Reading a nanobody interface with CHCHD7

The target is coiled-coil-helix-coiled-coil-helix domain-containing protein 7 (CHCHD7) from Thripinae, possibly a single domain of it: MSAGNDQRGKSGSLLSEDVPCFKERQQSLACLDRNNYDYSKCEVAFENFKFCRQFWEQVRKHRKRLNIKPDMPGAEDRKEIFAFYKKTGKLPDFSQQAR

The starting binder is a 122-residue nanobody: QVQLVESGGGSVQAGGSLRLSCAASGSTSGILFTGWYRQAPGKQRELVAAITSGGNTKYADFVKGRFTISRDNAKNTVYLQMNSLKPEDTAVYYCKALSLSDDDSFEVYDYWGQGTQVTVSS

The two are predicted to dock like this:
Amino acid sequence: MSAGNDQRGKSGSLLSEDVPCFKERQQSLACLDRNNYDYSKCEVAFENFKFCRQFWEQVRKHRKRLNIKPDMPGAEDRKEIFAFYKKTGKLPDFSQQAR
Amino acid sequence: QVQLVESGGGSVQAGGSLRLSCAASGSTSGILFTGWYRQAPGKQRELVAAITSGGNTKYADFVKGRFTISRDNAKNTVYLQMNSLKPEDTAVYYCKALSLSDDDSFEVYDYWGQGTQVTVSS
């Protein structure tokens, strides 16, 4: 099974909310559009996009080491994980899910 | 690593047409947008048109309606169709790609082609 293949071959209408950091990517591209594609005026947006990708890659790697499926959490689980992170500054303890 | 090669420049009479091509090779799956820029003698480099990986396009005000940017994903090539050319369009035209790295750094990099000359005679 390869969930990633559908995202490559389709417009965003089918699977965009299942792709981590979709909103951050779109915000960065919107900034470029407003600023005539001058990246230097959009560095903050692209740093936010970079942080988002780094965050979810770390989550995926932790879950993969613990044999949790799926290793990349779905959209609803990502909302909960990020809400916990915003409150505490830390990732949830995934080890209880590894059973 | 992305390499960009422009082609399609040349000399044309006012009112004529040219099609520029920007062929991308290397690690192209991370490209966020490809843009055409130009630099006329004595002027700063300026955006002409851009196309995102999602297909959204943008045109500079001075070229809207005369030029069309498009992409052929199978060939990894972005085109700029330039119609109704004016002497003011004389410039070196550059292709640029903004791309995500394909590793865990998640950095963003610029890549430029070497440029292609467009000359429009009055």

The site consists of target residues R25, L29, L32, D33, Y39, F46, F49, K50, R53, Q54, E57, Q58 and K61 in helices, with N36 and Y37 in a loop. The binder meets it with its three variable loops, CDR1, CDR2 and CDR3, and part of its framework. Numbering runs sequentially along each chain and follows no antibody scheme. All structures and binding effects here are computed rather than measured.

Each mutant is made from the running best, initially the starting binder, and compared with it. Changes always refer to binder residues.

Problem: Does F33W+F106I compromise recognition of the target?

Solution: Yes, predicted recognition suffers badly. In the starting binder, CDR1's F33 rests against target L32 and Y37, while CDR3's F106 lies along target R53, Q54 and E57. One ring grows and the other gives way to a branched chain. No reliable placement emerges for the mutant, and either change could be responsible.

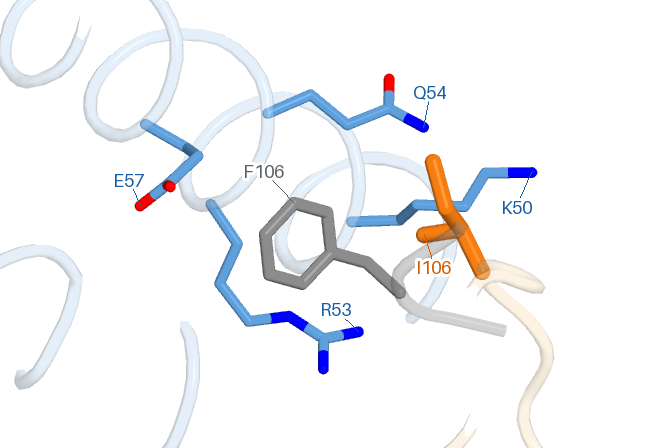
F106I, overlaid on the earlier design's pose, near target K50, R53, Q54 and E57, with the old side chain gray, the new one orange and target residues blue. In every panel, a dashed line is a polar contact in that particular model; the description keeps to bonds found in a majority of the models.

Problem: Does K58I+F106H+E107Y strengthen the binder's hold?

Solution: No, predicted binding gets much weaker. K58, in CDR2, normally hydrogen-bonds to the backbone of target D33, and E107, in CDR3, forms a salt bridge with target K50. The mutant removes both charges and makes the ring at 106 more polar. Its position on the target is uncertain, and the three effects cannot be separated.

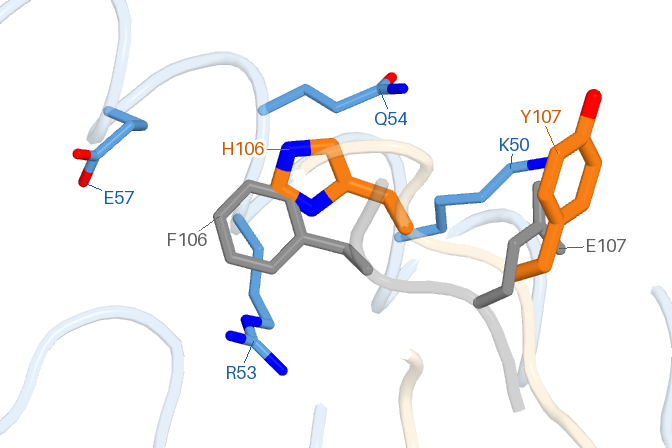
F106H and E107Y near target K50, R53, Q54 and E57.

Problem: Should we worry about K58H?

Solution: Yes, binding is predicted to worsen greatly. Besides making its hydrogen bond, the binder's lysine lies against target D33, N36 and Y37. Histidine is shorter and mostly uncharged, so it probably cannot supply the same reach or complement the acidic D33. This change alone leaves the complex without a dependable model.

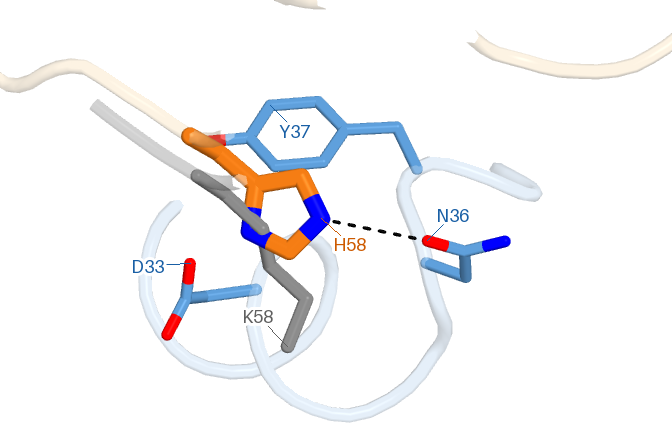
K58H near target D33, N36 and Y37.

Problem: Where does F33P+S53L+F106Y land relative to the running best?

Solution: Far below it in the predictions. Proline removes an aromatic contact and constrains CDR1, leucine cannot reproduce the hydrogen bond from CDR2's S53 to target R25, and tyrosine adds a hydroxyl at 106. Any of these might matter, but the modelled arrangement is too uncertain to tell.

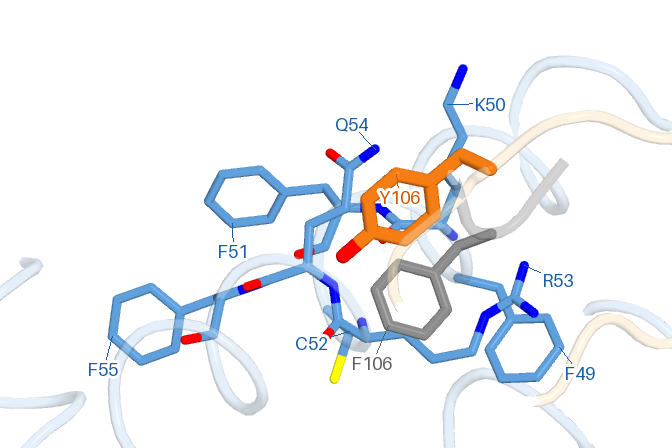
F106Y, overlaid on the earlier design's pose, near target residues F49 through F55.

Problem: How would binding shift if the binder took on L100Q+V108L?

Solution: It is predicted to strengthen, and this mutant becomes the running best. In CDR3, L100 touches only target F49, whereas Q100 keeps that contact and also meets target R53, forming a hydrogen bond. V108 touches target Y39, and the longer L108 reaches target F46 as well. Binder L32, in CDR1, gains target F49, while binder L98, in CDR3, loses target Y39. An amide beside arginine and more hydrocarbon against aromatic rings both make chemical sense, though neither change is tested alone.

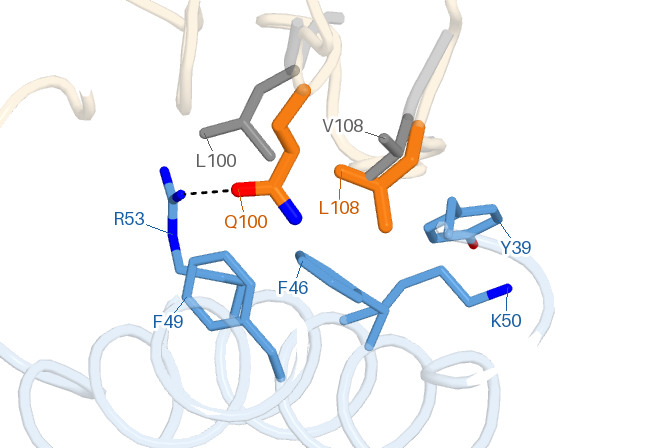
L100Q and V108L near target Y39, F46, F49, K50 and R53.

Problem: Does Q100L+D104E compromise recognition?

Solution: Yes, predicted recognition declines. Leucine at 100 keeps target F49 but gives up target R53 and the hydrogen bond. In CDR3, E104 preserves the aspartate's salt bridge to target K61 and adds close contact with it, while still sitting near the like-charged target E57. The binder also shifts on the site. The lost hydrogen bond is a plausible cause, though it is not isolated.

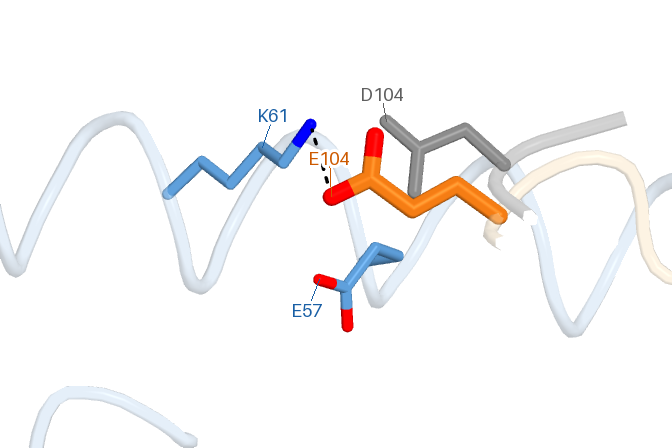
D104E near target E57 and K61.

Problem: Does S105T strengthen the binder's hold?

Solution: No, predicted binding stays roughly where it was, and S105 is kept. This CDR3 residue hydrogen-bonds to target Q54 through its own backbone. Threonine does the same, which probably explains why its extra methyl matters so little.

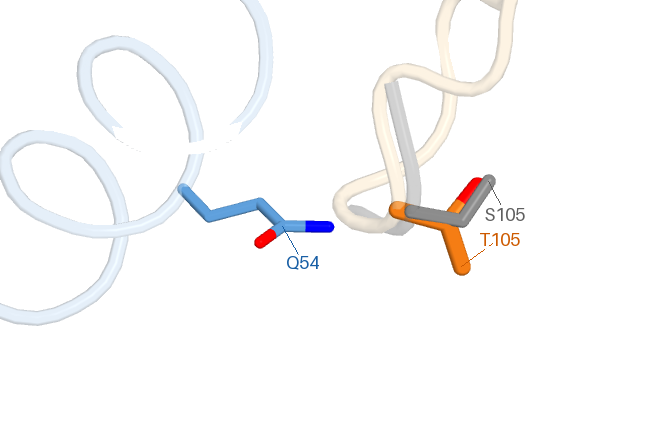
S105T near target Q54.

Problem: Is L98T+L108I cause for concern?

Solution: Yes, binding is expected to worsen. Binder L98 leans on target F46, but the shorter, more polar threonine makes no lasting contact. Isoleucine at 108 still touches target Y39 and F46, as leucine does. The contacts point toward lost hydrophobic coverage at 98, although the altered branching at 108 could contribute.

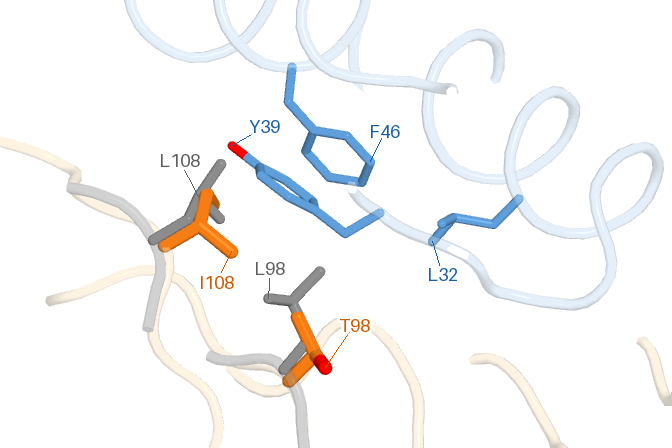
L108I and L98T near target L32, Y39 and F46.

Problem: Where does L32E+F33I+E107F land relative to the running best?

Solution: Far below it, by prediction. Binder L32 sits against target F46 and F49, a nonpolar surface that should suit glutamate poorly. The mutant also loses the ring at 33 and the acid that pairs with target K50. It finds no convincing fit, and no one change can be blamed.

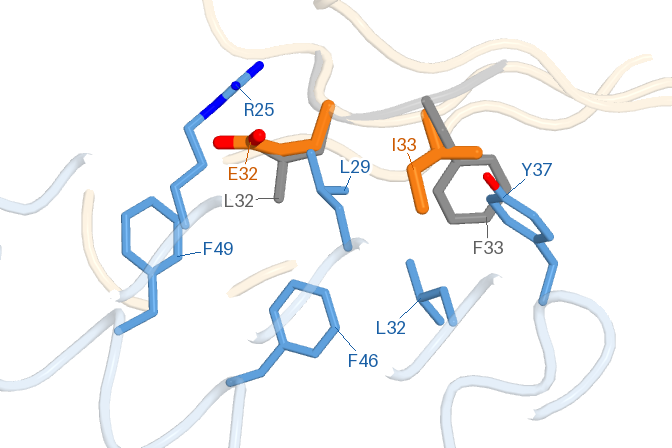
L32E and F33I, overlaid on the earlier design's pose, near target R25, L29, L32, Y37, F46 and F49.

Problem: How would binding shift with F106L?

Solution: It would likely weaken a great deal. Leucine still touches target R53 and Q54 but no longer reaches target E57. These polar residues have hydrocarbon stems that a flat ring can cover. The size of the loss from one change suggests that being hydrophobic is not enough here, and that breadth or aromatic character matters.

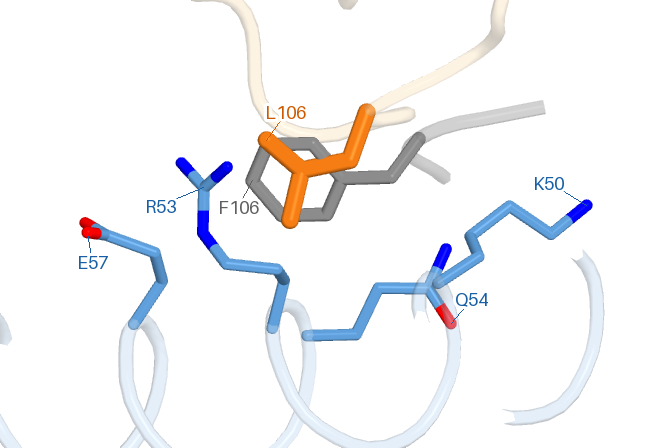
F106L near target K50, R53, Q54 and E57.

Problem: Does L98F compromise recognition?

Solution: No, predicted recognition improves, making this the running best. Leucine at 98 touches only target F46, while phenylalanine spans target Y39 and F46. Binder L32 loses its contact with target F46, but wider coverage of the aromatic pair apparently outweighs that.

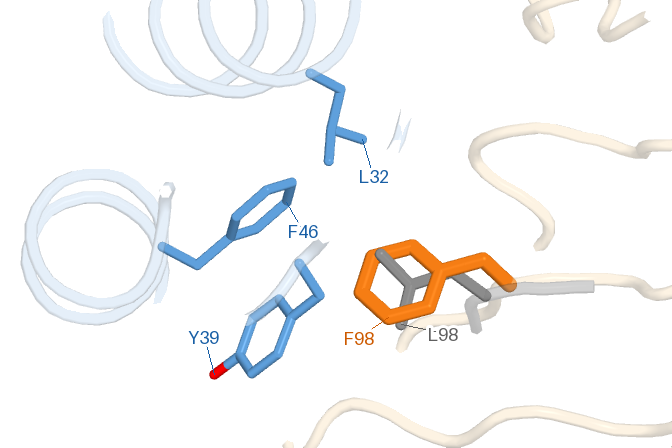
L98F near target L32, Y39 and F46.

Problem: Does E107R strengthen the binder's hold?

Solution: No, predicted binding gets weaker. Glutamate forms a salt bridge with target K50, whereas arginine only grazes that lysine. Replacing an attraction with two neighboring positive charges is the likely reason.

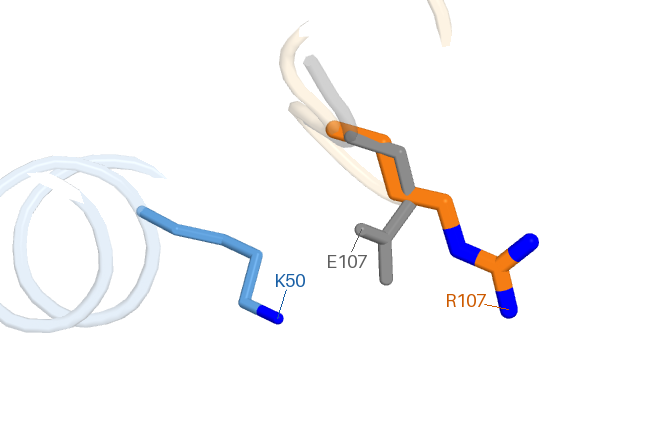
E107R near target K50.

Problem: Should we worry about F33R+F106Y?

Solution: Yes, binding is predicted to worsen sharply. Arginine brings a charge to where phenylalanine meets target L32 and Y37, and tyrosine adds a hydroxyl to the ring lying along target R53, Q54 and E57. No trustworthy arrangement results. Tyrosine at 106 has again come with a change at 33, so its own effect is unknown.

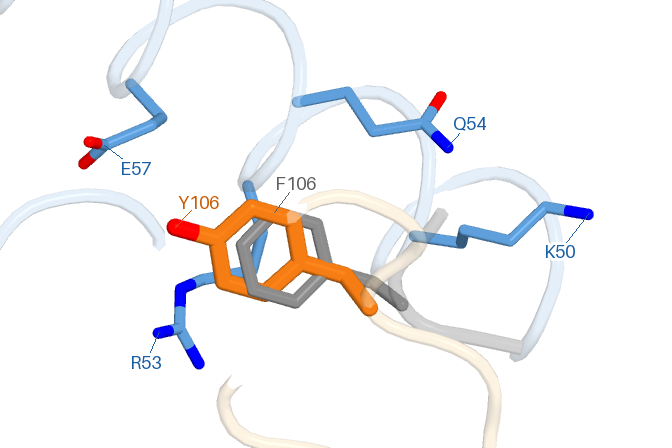
F106Y near target K50, R53, Q54 and E57.

Problem: Where does F33D+F106W land relative to the running best?

Solution: It is predicted to fall far below. Aspartate at 33 still touches target Y37 and hydrogen-bonds to target Y39, but loses target L32. Tryptophan keeps all the partners of F106. Elsewhere, binder L32 gains target S28 and F46, binder N56 meets target D33, and binder D104 is no longer close to target E57. These contacts do not explain so large a drop, though a charge in place of the ring at 33 may be costly.

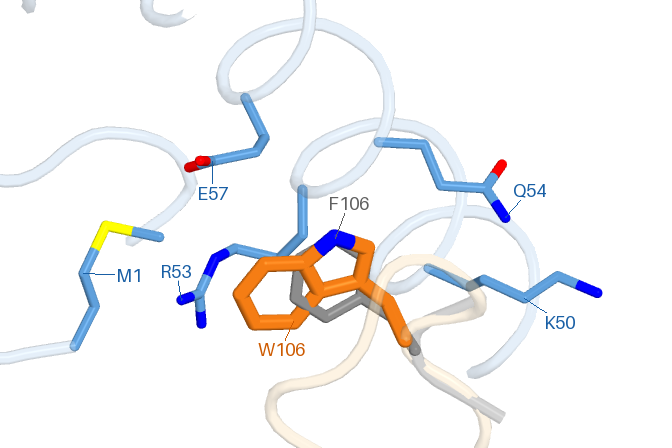
F106W near target M1, K50, R53, Q54 and E57.

Problem: How would binding shift with F98L+D104E+D110Q?

Solution: It would probably strengthen, and all three changes enter the running best. Leucine returns to 98 and now touches both target Y39 and F46, as phenylalanine does. E104 keeps the salt bridge and lies more fully against target K61, though it remains near target E57. In CDR3, D110 has no persistent partner, while the neutral Q110 rests on target Y39. Binder L32 trades target F49 for F46, and the binder's framework Y37 regains a hydrogen bond to the backbone of target Y37. The gain belongs to the combination and does not show that leucine itself beats phenylalanine.

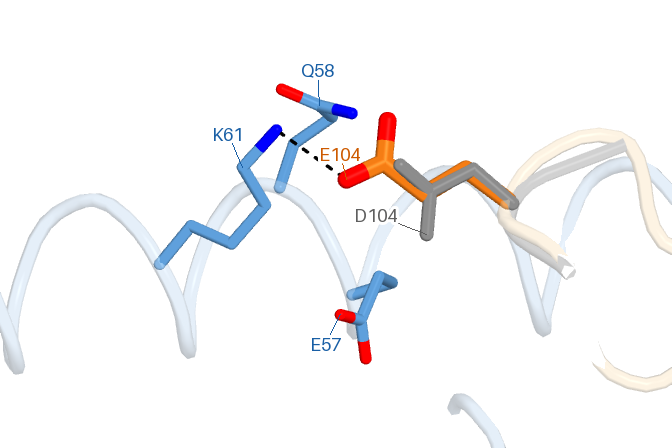
D104E near target E57, Q58 and K61.

Problem: Does Q100L+E104G compromise recognition?

Solution: Yes, modelled recognition deteriorates. Leucine at 100 touches target F49 and R53 but cannot make the hydrogen bond. Glycine at 104 loses the salt bridge to target K61, along with the unfavorable closeness to target E57. Binder L32 swaps target F46 for F49, and CDR2's T52 gains target L29. The two lost polar links probably outweigh the rest, in unknown proportions.

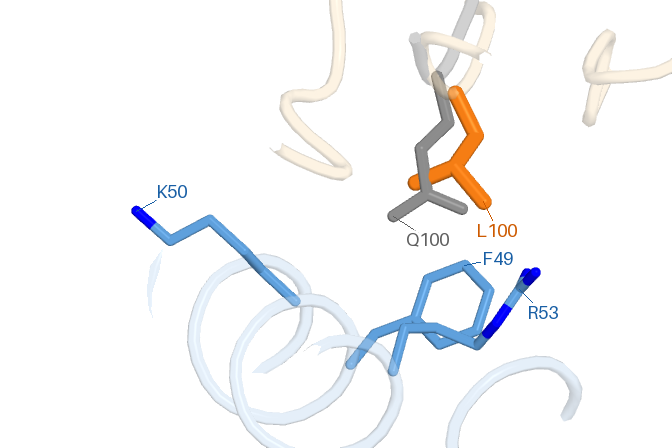
Q100L near target F49, K50 and R53.

Problem: Does S53Q strengthen the binder's hold?

Solution: No, predicted binding is about the same, so S53 stays. Glutamine hydrogen-bonds to target R25 just as serine does. The binder shifts, with its L32 leaving target F46 and its E104 lying less closely against target K61. Either polar side chain seems able to serve.

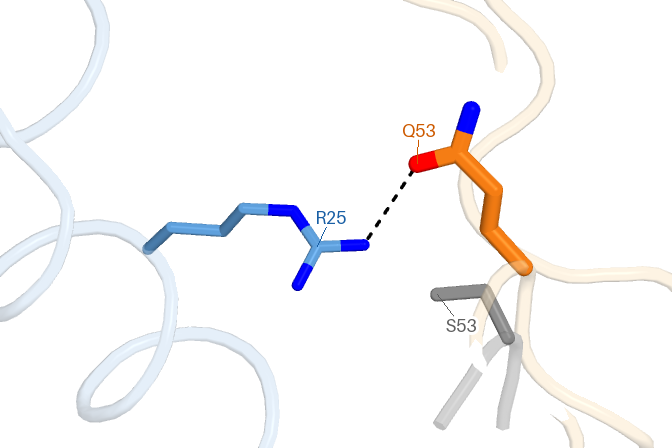
S53Q near target R25.

The best design overall carries L100Q+D104E+V108L+D110Q. It is predicted to bind far better than the start, with a confidently modelled interface. Its sequence is: QVQLVESGGGSVQAGGSLRLSCAASGSTSGILFTGWYRQAPGKQRELVAAITSGGNTKYADFVKGRFTISRDNAKNTVYLQMNSLKPEDTAVYYCKALSQSDDESFELYQYWGQGTQVTVSS

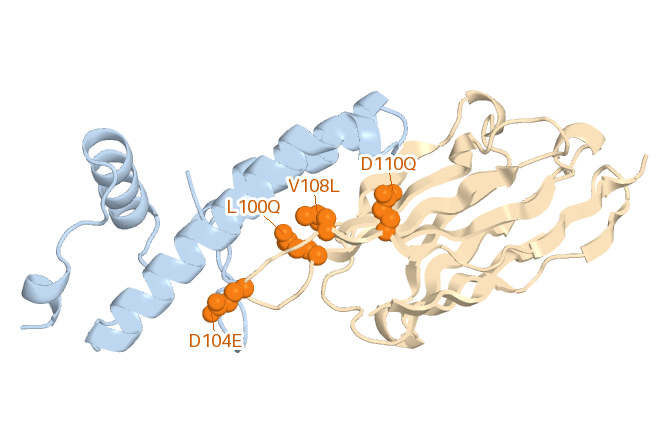
The final complex, with the target pale blue, the binder pale orange and side chains that differ from the start as orange spheres.

For this target, the predictions favor hydrophobic coverage of its Y39 and F46, from leucine or phenylalanine at binder position 98 and leucine at 108, with binder L32 and Q110 alongside. Around that patch they favor matched polar partners: glutamine at 100 for target R53, an acid at 104 for target K61, glutamate at 107 for target K50, and serine or glutamine at 53 for target R25. Position 105 bonds through its backbone and accepts serine or threonine. The preferences at 100, 104, 108 and 110 rest on combined changes.

The predictions also favor keeping binder K58 against the target's D33, N36 and Y37, and binder F106 along its R53, Q54 and E57. Binder F33 is prudent to keep, since every mutant replacing it fares much worse, though always with other changes present. The clearest things to avoid are histidine at 58, leucine at 106 and a positive charge at 107, with more tentative warnings against charges at 32 or 33 and a small polar residue at 98.